# Mutations in an antibody Fv modelled against a RelE/ParE family toxin

The binder covered a largely helical face of its target, a type II toxin-antitoxin system RelE/ParE family toxin from Alphaproteobacteria. This surface comprised two helical segments, the loop between them and a small part of a strand.

Target sequence: MQPPVNVLQACFYMSKSGRQPVREWLLEMTREDRPTIGEDIKTLEYCWPVGMPRCRAIKGVRHMYEVRSNISDGRTARVLFLLNGGQMVLLHGFLK

Starting Fv: VH: EVQLEQSGAELMKPGASVKISCKATGYAISKYVLEWIKQRPGHSLEWIGEIFLLLNDIYYNEKVKGKVTFTADASSNTAYMQLSSLTSEDSAVYYCARVSKSGMYWGQGTTLTVSS VL: DIELTQSPATLSVTPGDSVSLSCRASQSVENRLHWYQQKSHESPRLLIKYATTLQSGIPSRFSGSGSGTDFTLSINSVETEDFGVYFCQQDKGRTITFGGGTKLDIK

Modelled complex:
């Protein structure tokens, strides 16, 4: 039996200097919140397209989206990504 | 119920390699961060590193660079830690542990003895 | 790495005494400080998470306080099953670190 095939593949943006901002940001998140964010990214990989409240298109920027995760203490983690040829390129993570 | 069951005690010679397993039940091992921890006799706990398969993220404590390799097999729900070029300093109990919002779940520990 | 310094190294008490164990971090860990108990030949047991939150199933005689760099584990009326080694642990930093432990012995 074959496992489900991803619709998208998430990857971490890497700068010319080798830095991966979203990966580094995730390492600063608590070990309990990190899985929540990862599961939401994985949901987009298998279930794209996904709308609000999980995913929002960025107004005015083609192919740019934000995945949203409800984490501890009532906060929302947001990960900005660009769709590129079947890839979710994870660009920037922040809390709101 | 979440459980982490580790492989049994190992008696090894210096220079060899060993692979310690940590089998999860009650959850998919890919969904949570799994920690590896070392405790030498009479010493405190030392963090070795962690693996988070969901995002293909592996991180090692700088102090173990070149000594340790983490792998996992999702089909058997088992994580592995390989130690290479064993010395007497590697003699310790090794734990795998999972963090969750209800606490941290520890394996029972695997005793490694490296003896010439 | 964030270093955790526990004091005292050993504490000898009689059952019924109340005790406080100290953990000091080399830089702020906010509330990301957790307390464990370890008995001989056992894996550690989580007692207190996030400095002050009692883990489910842990007796109410255990409590935690502090934030930032100075943390205390208190045991009100020590019982014989409480003897063992107590570790603090932080996960604010990229590297998880543990304190050196406080051994709680019967006097």
């Amino acid at each position: 039996m074959q496992p489900p095939v991803n619709v998208l593949q998430a990857c971490f943006y890497m700068s010319k200097s080798g830095r991966q901002p979203v990966r580094e940001w995730l390492l600063e998140m608590t070990r309990e919140d990190r899985p929540t964010i990862g599961e939401d990214i994985k949901t987009l990989e298998y279930c794209w397209p996904v709308g609000m409240p999980r995913c929002r298109a960025i107004k005015g920027v083609r192919h740019m989206y934000e995945v949203r995760s409800n984490i501890s203490d009532g906060r929302t983690a947001r990960v900005l990504f660009l769709l590129n040829g079947g890839q979710m390129v994870l660009l920037h993570g922040f809390l709101k | 119920e979440v459980q982490l069951e580790q492989s049994g005690a190992e008696l090894m010679k210096p220079g060899a390699s060993v692979k310690i397993s940590c089998k999860a039940t009650g959850y998919a091992i890919s969904k949570y961060v799994l920690e590896w921890i070392k405790q030498r006799p009479g010493h405190s706990l030392e963090w070795i590193g962690e693996i988070f398969l969901l995002l293909n993220d592996i991180y090692y404590n700088e102090k173990v660079k070149g000594k340790v390799t983490f792998t996992a097999d999702a089909s058997s729900n088992t994580a592995y830690m390989q130690l290479s070029s064993l010395t007497s300093e590697d003699s310790a109990v090794y734990y795998c542990a999972r963090v969750s919002k209800s606490g941290m779940y520890w394996g029972q520990g695997t005793t490694l003895t490296v003896s010439s | 790495d964030i270093e955790l310094t526990q004091s005292p190294a050993t504490l000898s008490v009689t059952p019924g005494d109340s005790v406080s164990l100290s953990c000091r971090a080399s830089q702020s860990v906010e509330n990301r400080l957790h307390w464990y108990q370890q008995k001989s030949h056992e894996s550690p047991r989580l007692l207190i998470k996030y400095a002050t939150t009692l883990q489910s199933g842990i007796p109410s005689r255990f409590s935690g306080s502090g934030s930032g760099t100075d943390f205390t584990l208190s045991i009100n009326s020590v019982e014989t099953e409480d003897f063992g080694v107590y570790f603090c642990q932080q996960d604010k930093g990229r590297t998880i670190t543990f304190g050196g432990g406080t051994k709680l012995d019967i006097k």

All structures were predicted, and each effect was inferred by comparing the modelled interfaces, without experimental measurement. Numbering is sequential along each chain. Binder residues are marked VH or VL, and all others belong to the target. Each candidate was built on and compared with the reference, the best design up to that point.

## The helix at P35–K42 and the loop at R31

Candidate 1, VH L54→Y with VL D91→Y, showed a predicted loss in affinity. VH L54, in CDR-H2, had rested against G38, E39 and K42, while VL D91, in CDR-L3, only grazed R31. The candidate could not be placed reliably on the target. Either ring may have been too bulky, but no contacts were available to test this.

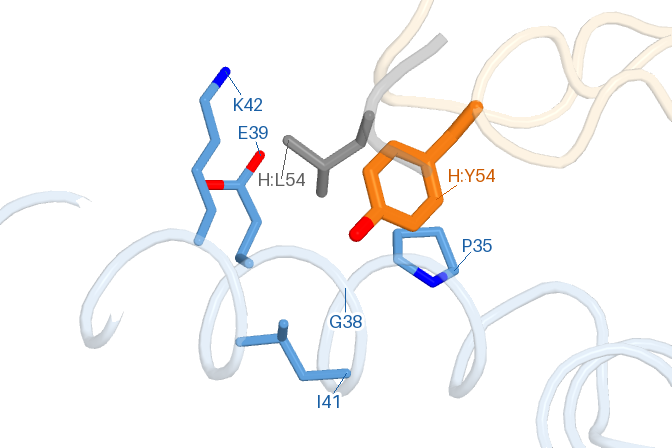
VH L54→Y near target G38, E39 and K42, with the old side chain in gray, the new one in orange and target residues in blue. Only one of the repeated predictions is pictured each time, with dashes for its possible hydrogen bonds; the text counts only contacts that most of the models share.

Candidate 2, the VL G93→W and VL I96→E mutant, was expected to bind less avidly than the reference. Both CDR-L3 positions had faced R31, the glycine brushing it and the isoleucine lying against it. Again no dependable binding mode emerged. Glutamate could in principle pair with arginine, but added bulk or lost nonpolar contact may have outweighed that.

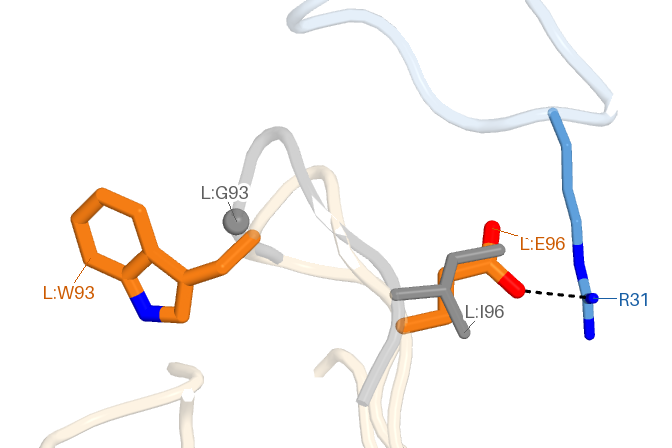
VL G93→W and VL I96→E beside target R31.

Following VH Y32→D and VH V33→Q, candidate 3 was predicted to bind better and became the reference. In CDR-H1, the aspartate kept the tyrosine's contact with P35. The glutamine retained the valine's contact with R31, reached P35 and hydrogen-bonded to the R31 backbone. That bond may have helped, although the mutations were not separated and VH K31 lost its salt bridge to E39.

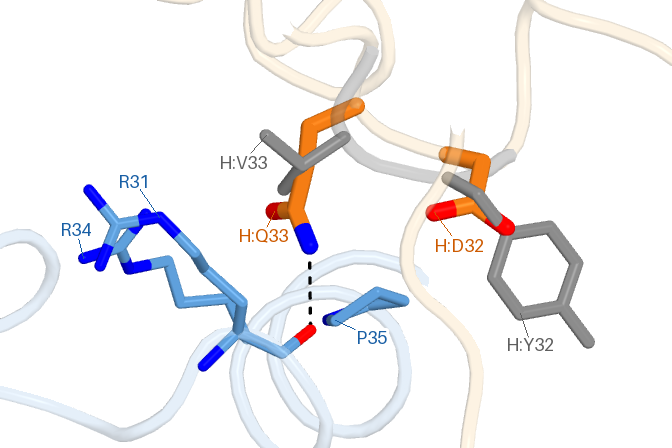
VH Y32→D and VH V33→Q with target R31, R34 and P35.

In candidate 4, VH Q33→Y and VL R32→G weakened the modelled interaction. The tyrosine lay against R34, giving up the glutamine's contacts with R31 and P35, and glycine in CDR-L1 lost the arginine's contact with T30. The Fv also shifted on the target, perhaps because a ring was added on one side of the loop and support removed from the other.

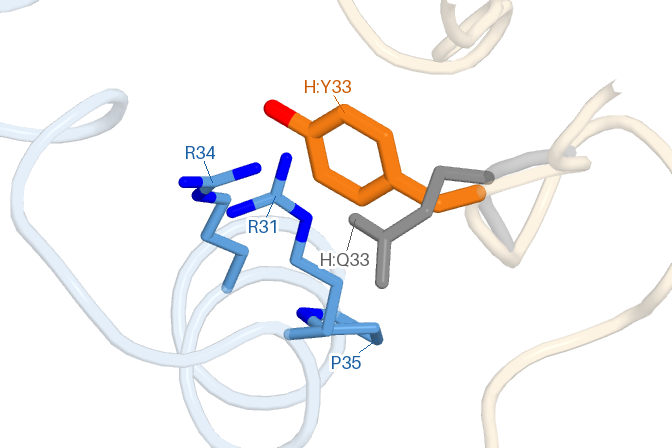
VH Q33→Y with target R31, R34 and P35.

## CDR-H2 across the two helices, and the neighboring loops

Under VH D57→L, candidate 5 had far better predicted binding and became the reference. The aspartate had touched F12 and formed a salt bridge with R23. Leucine instead lay against R23 and L27, and VL R94 gained a salt bridge to E24. Covering L27 and, presumably, the aliphatic stem of R23 appeared to be worth more than an ion pair that had to compete with water.

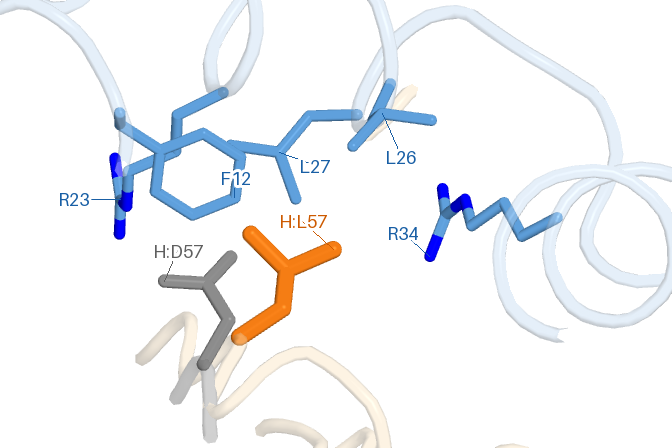
VH D57→L among target F12, R23, L26, L27 and R34.

Binding after VH A28→S and VH Q33→E, in candidate 6, was computed to be much weaker. VH position 28 made no consistent contact in either form. The glutamate gained a salt bridge to R34 but lost the hydrogen bond to the R31 backbone, and the salt bridges from VL R32 to E32 and VL R94 to E24 disappeared. Another acid near VH E35 and VH E50, which already served the target's arginines, may have concentrated too much negative charge.

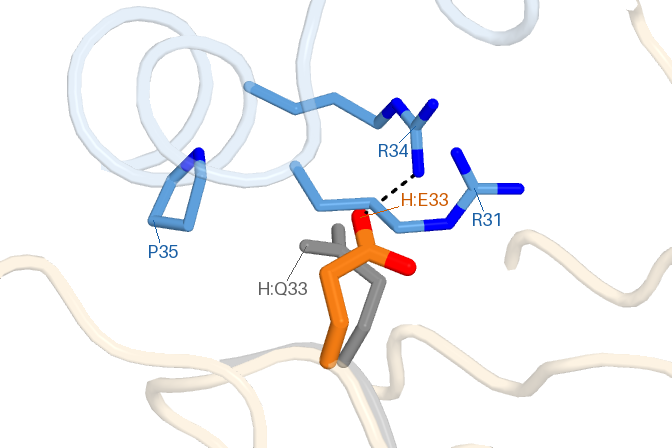
VH Q33→E with target R31, R34 and P35.

Candidate 7, VH L54→G with VL K92→Y, showed a large predicted loss in affinity. Glycine made a backbone hydrogen bond to K42 but gave up the leucine's cover over G38, E39 and K42, and VH Q33 lost its hold on R31. Neither residue at VL position 92 engaged the target steadily. Removal of the leucine was thus the likelier cause, since a helix is flat at a glycine such as G38 and lets a nonpolar side chain approach closely.

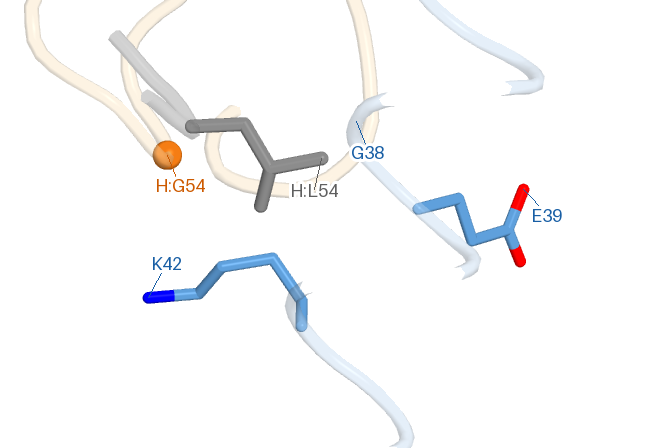
VH L54→G beside target G38, E39 and K42.

Candidate 8, the VH L57→W and VL I96→D mutant, was expected to bind far less avidly than the reference. Tryptophan extended the leucine's contacts with R23 and L27 to L26 and R34, and aspartate replaced nonpolar contact with R31 by a salt bridge. These apparent gains did not explain the result. VL R94 lost contact with L27 and VL R32 lost its bridge to E32, so the ring or the new charge may have disturbed the surrounding fit.

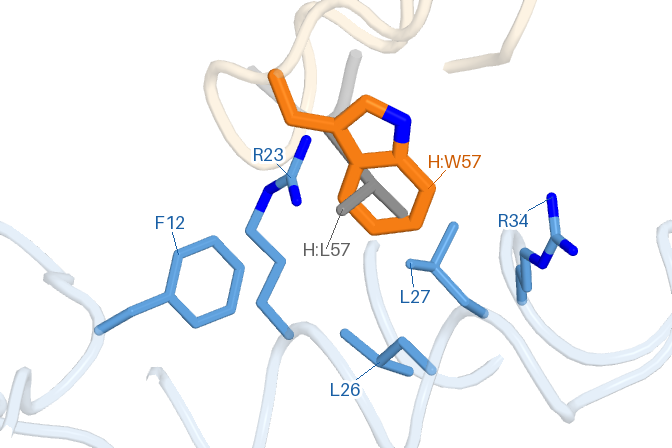
VH L57→W among target F12, R23, L26, L27 and R34.

## CDR-L3 and CDR-H1 around the target loop

Following VL G93→L and VL I96→A, candidate 9 was predicted to bind far worse. The glycine backbone had hydrogen-bonded to R31, and the isoleucine had flanked the same residue. The candidate yielded no trustworthy arrangement with the target. Leucine may have crowded the backbone's approach, or alanine may have left the arginine poorly enclosed.

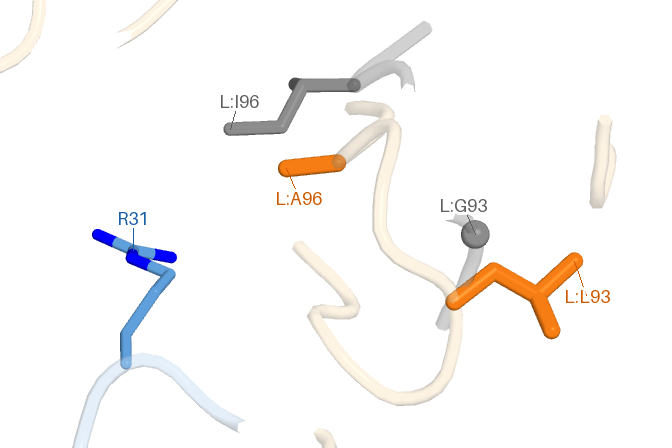
VL G93→L and VL I96→A beside target R31.

In candidate 10, VH D32→Y and VH Q33→V strengthened the modelled interaction, making this the reference. Both restored starting residues, undoing the mutations of candidate 3. Tyrosine, like aspartate, only skimmed P35. Valine kept contact with R31 and R34 without the glutamine's hydrogen bond, and VH L57 now also reached L26. The preferred CDR-H1 pair therefore seemed to depend on the residue at VH position 57.

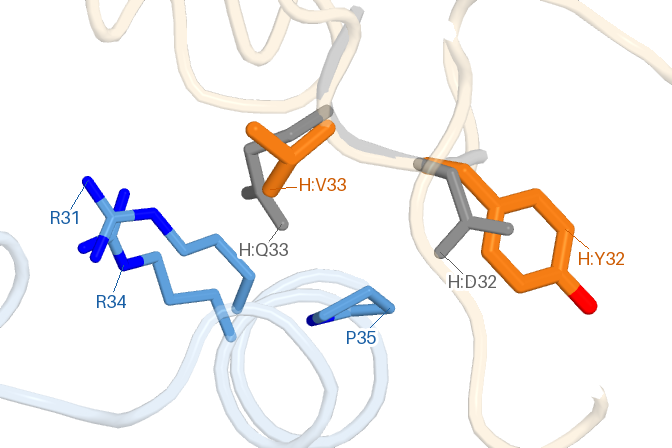
VH D32→Y and VH Q33→V with target R31, R34 and P35.

## Contacts at R23–E28 and across the charged surface

Under VH L57→G and VL D91→S, candidate 11 had far worse predicted binding. Glycine lost the leucine's contacts with R23, L26 and L27. Serine, which only grazed R31, removed an acid lying close to E32, but the salt bridge from VL R32 to E32 also vanished. Any relief of repulsion was probably outweighed by uncovering the nonpolar patch.

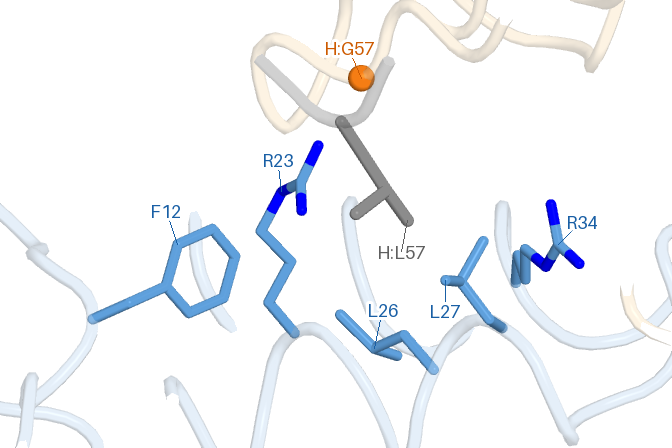
VH L57→G among target F12, R23, L26, L27 and R34.

Binding after VH K31→R and VL I96→H, in candidate 12, was computed to be weaker. The arginine formed a salt bridge with E39, which the lysine had scarcely reached. Histidine, however, kept little of the isoleucine's contact with target R31, and VH E50 lost its bridge to that residue. A peripheral ion pair apparently did not compensate for loosening the central site.

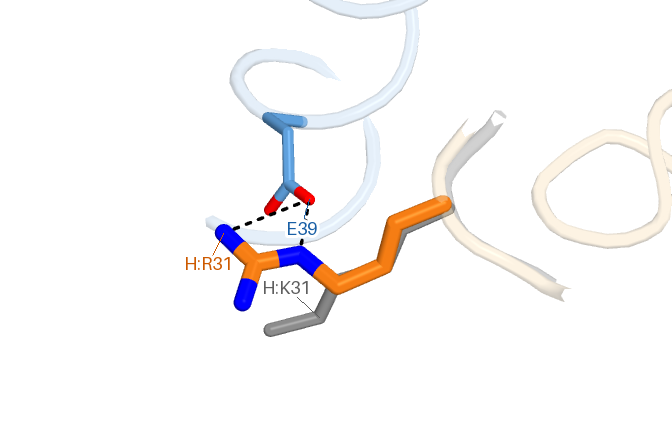
VH K31→R beside target E39.

Candidate 13, VH Y32→D with VL R94→N, showed a predicted loss in affinity. VH position 32 remained in marginal contact with P35. VL R94 had formed salt bridges with E24 and E28, hydrogen-bonded to the E24 backbone and, through its own backbone, to R31, and lain against L27. The shorter, neutral asparagine kept only the L27 contact, which probably accounted for much of the decline.

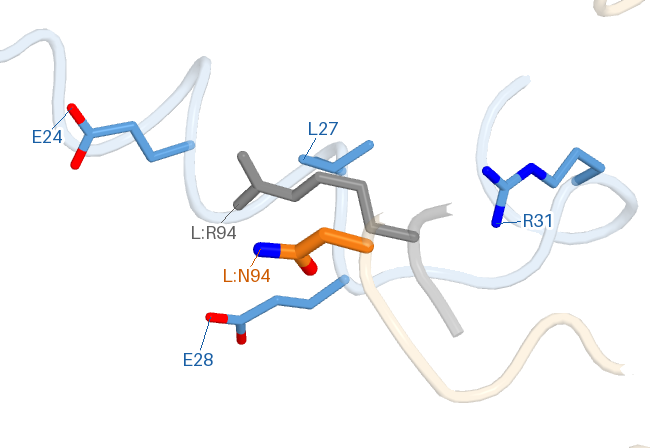
VL R94→N with target E24, L27, E28 and R31.

Candidate 14, the VH L57→R mutant, was expected to bind far less avidly than the reference. Whereas leucine had covered R23, L26 and L27, the arginine variant could not be positioned with any certainty. A positive charge plausibly suited neither the target's leucines nor the nearby R23 and R34.

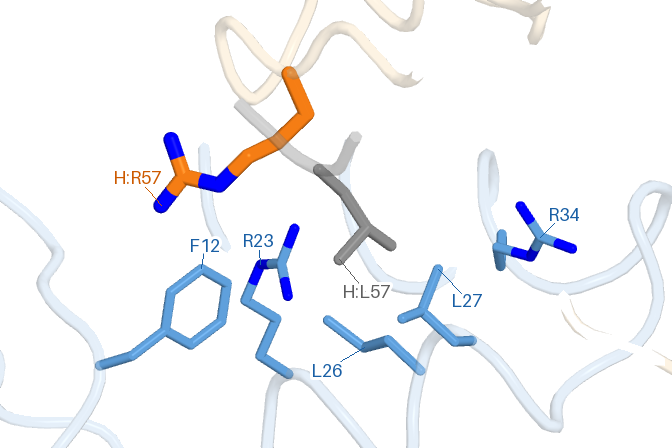
VH L57→R among target F12, R23, L26, L27 and R34.

Following VH L57→T, candidate 15 was predicted to bind worse. Threonine touched F12 instead of R23, L26 and L27, while VH L55 took up contact with L26. The shorter, more polar side chain seemed unable to span the patch that leucine had covered.

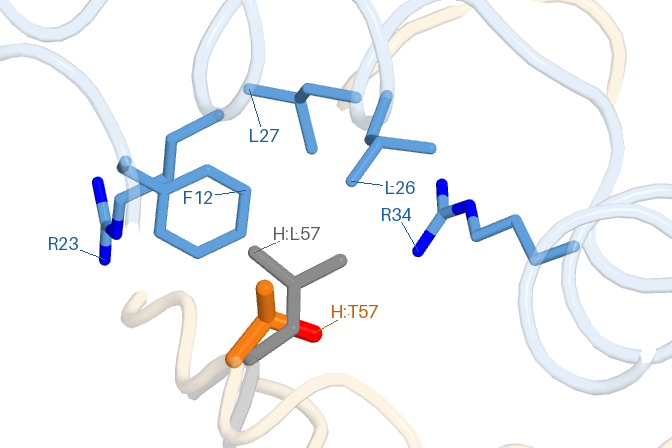
VH L57→T among target F12, R23, L26, L27 and R34.

## The resulting interface

Candidate 10 was the best design overall, with a confidently modelled interface and far better predicted binding than the starting Fv. Because CDR-H1 had reverted, it differed from the start only by VH D57→L.

Final Fv: VH: EVQLEQSGAELMKPGASVKISCKATGYAISKYVLEWIKQRPGHSLEWIGEIFLLLNLIYYNEKVKGKVTFTADASSNTAYMQLSSLTSEDSAVYYCARVSKSGMYWGQGTTLTVSS VL: DIELTQSPATLSVTPGDSVSLSCRASQSVENRLHWYQQKSHESPRLLIKYATTLQSGIPSRFSGSGSGTDFTLSINSVETEDFGVYFCQQDKGRTITFGGGTKLDIK

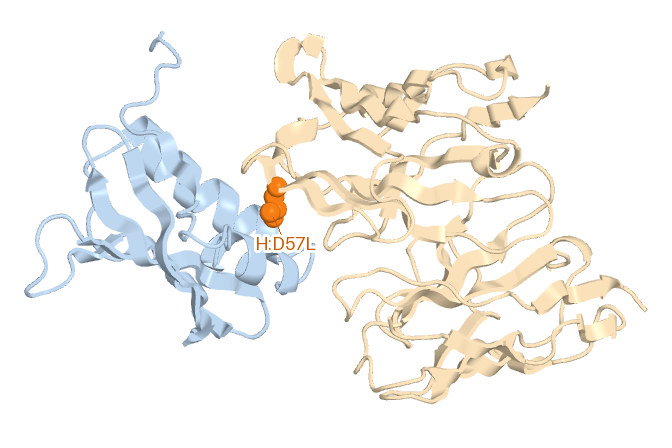
The final complex, with the target in pale blue, the binder in pale orange and the side chain that differs from the start as orange spheres.

The predictions favored a medium-sized aliphatic side chain at VH position 57, over target R23, L26 and L27. Leucine outperformed aspartate, threonine and arginine in direct comparisons, and candidates carrying glycine or tryptophan there also fared poorly. On the other helix, they favored keeping VH L54 over G38, E39 and K42, alongside VH F52 and VH L55.

Target R31 was held by the acids VH E35 and VH E50, the aliphatic VH V33, VH V99 and VL I96, and the backbone of VL G93. The basic VL R94 paired with E24 and E28, and VL R32 with E32. Support for these individual residues was less direct, since they were mutated only in pairs or not at all.

Overall, the models favored nonpolar cover on both helices and the existing charge pairs around the loop. They argued against bulky residues or further acids around R31, and against trading close nonpolar contact for a new salt bridge.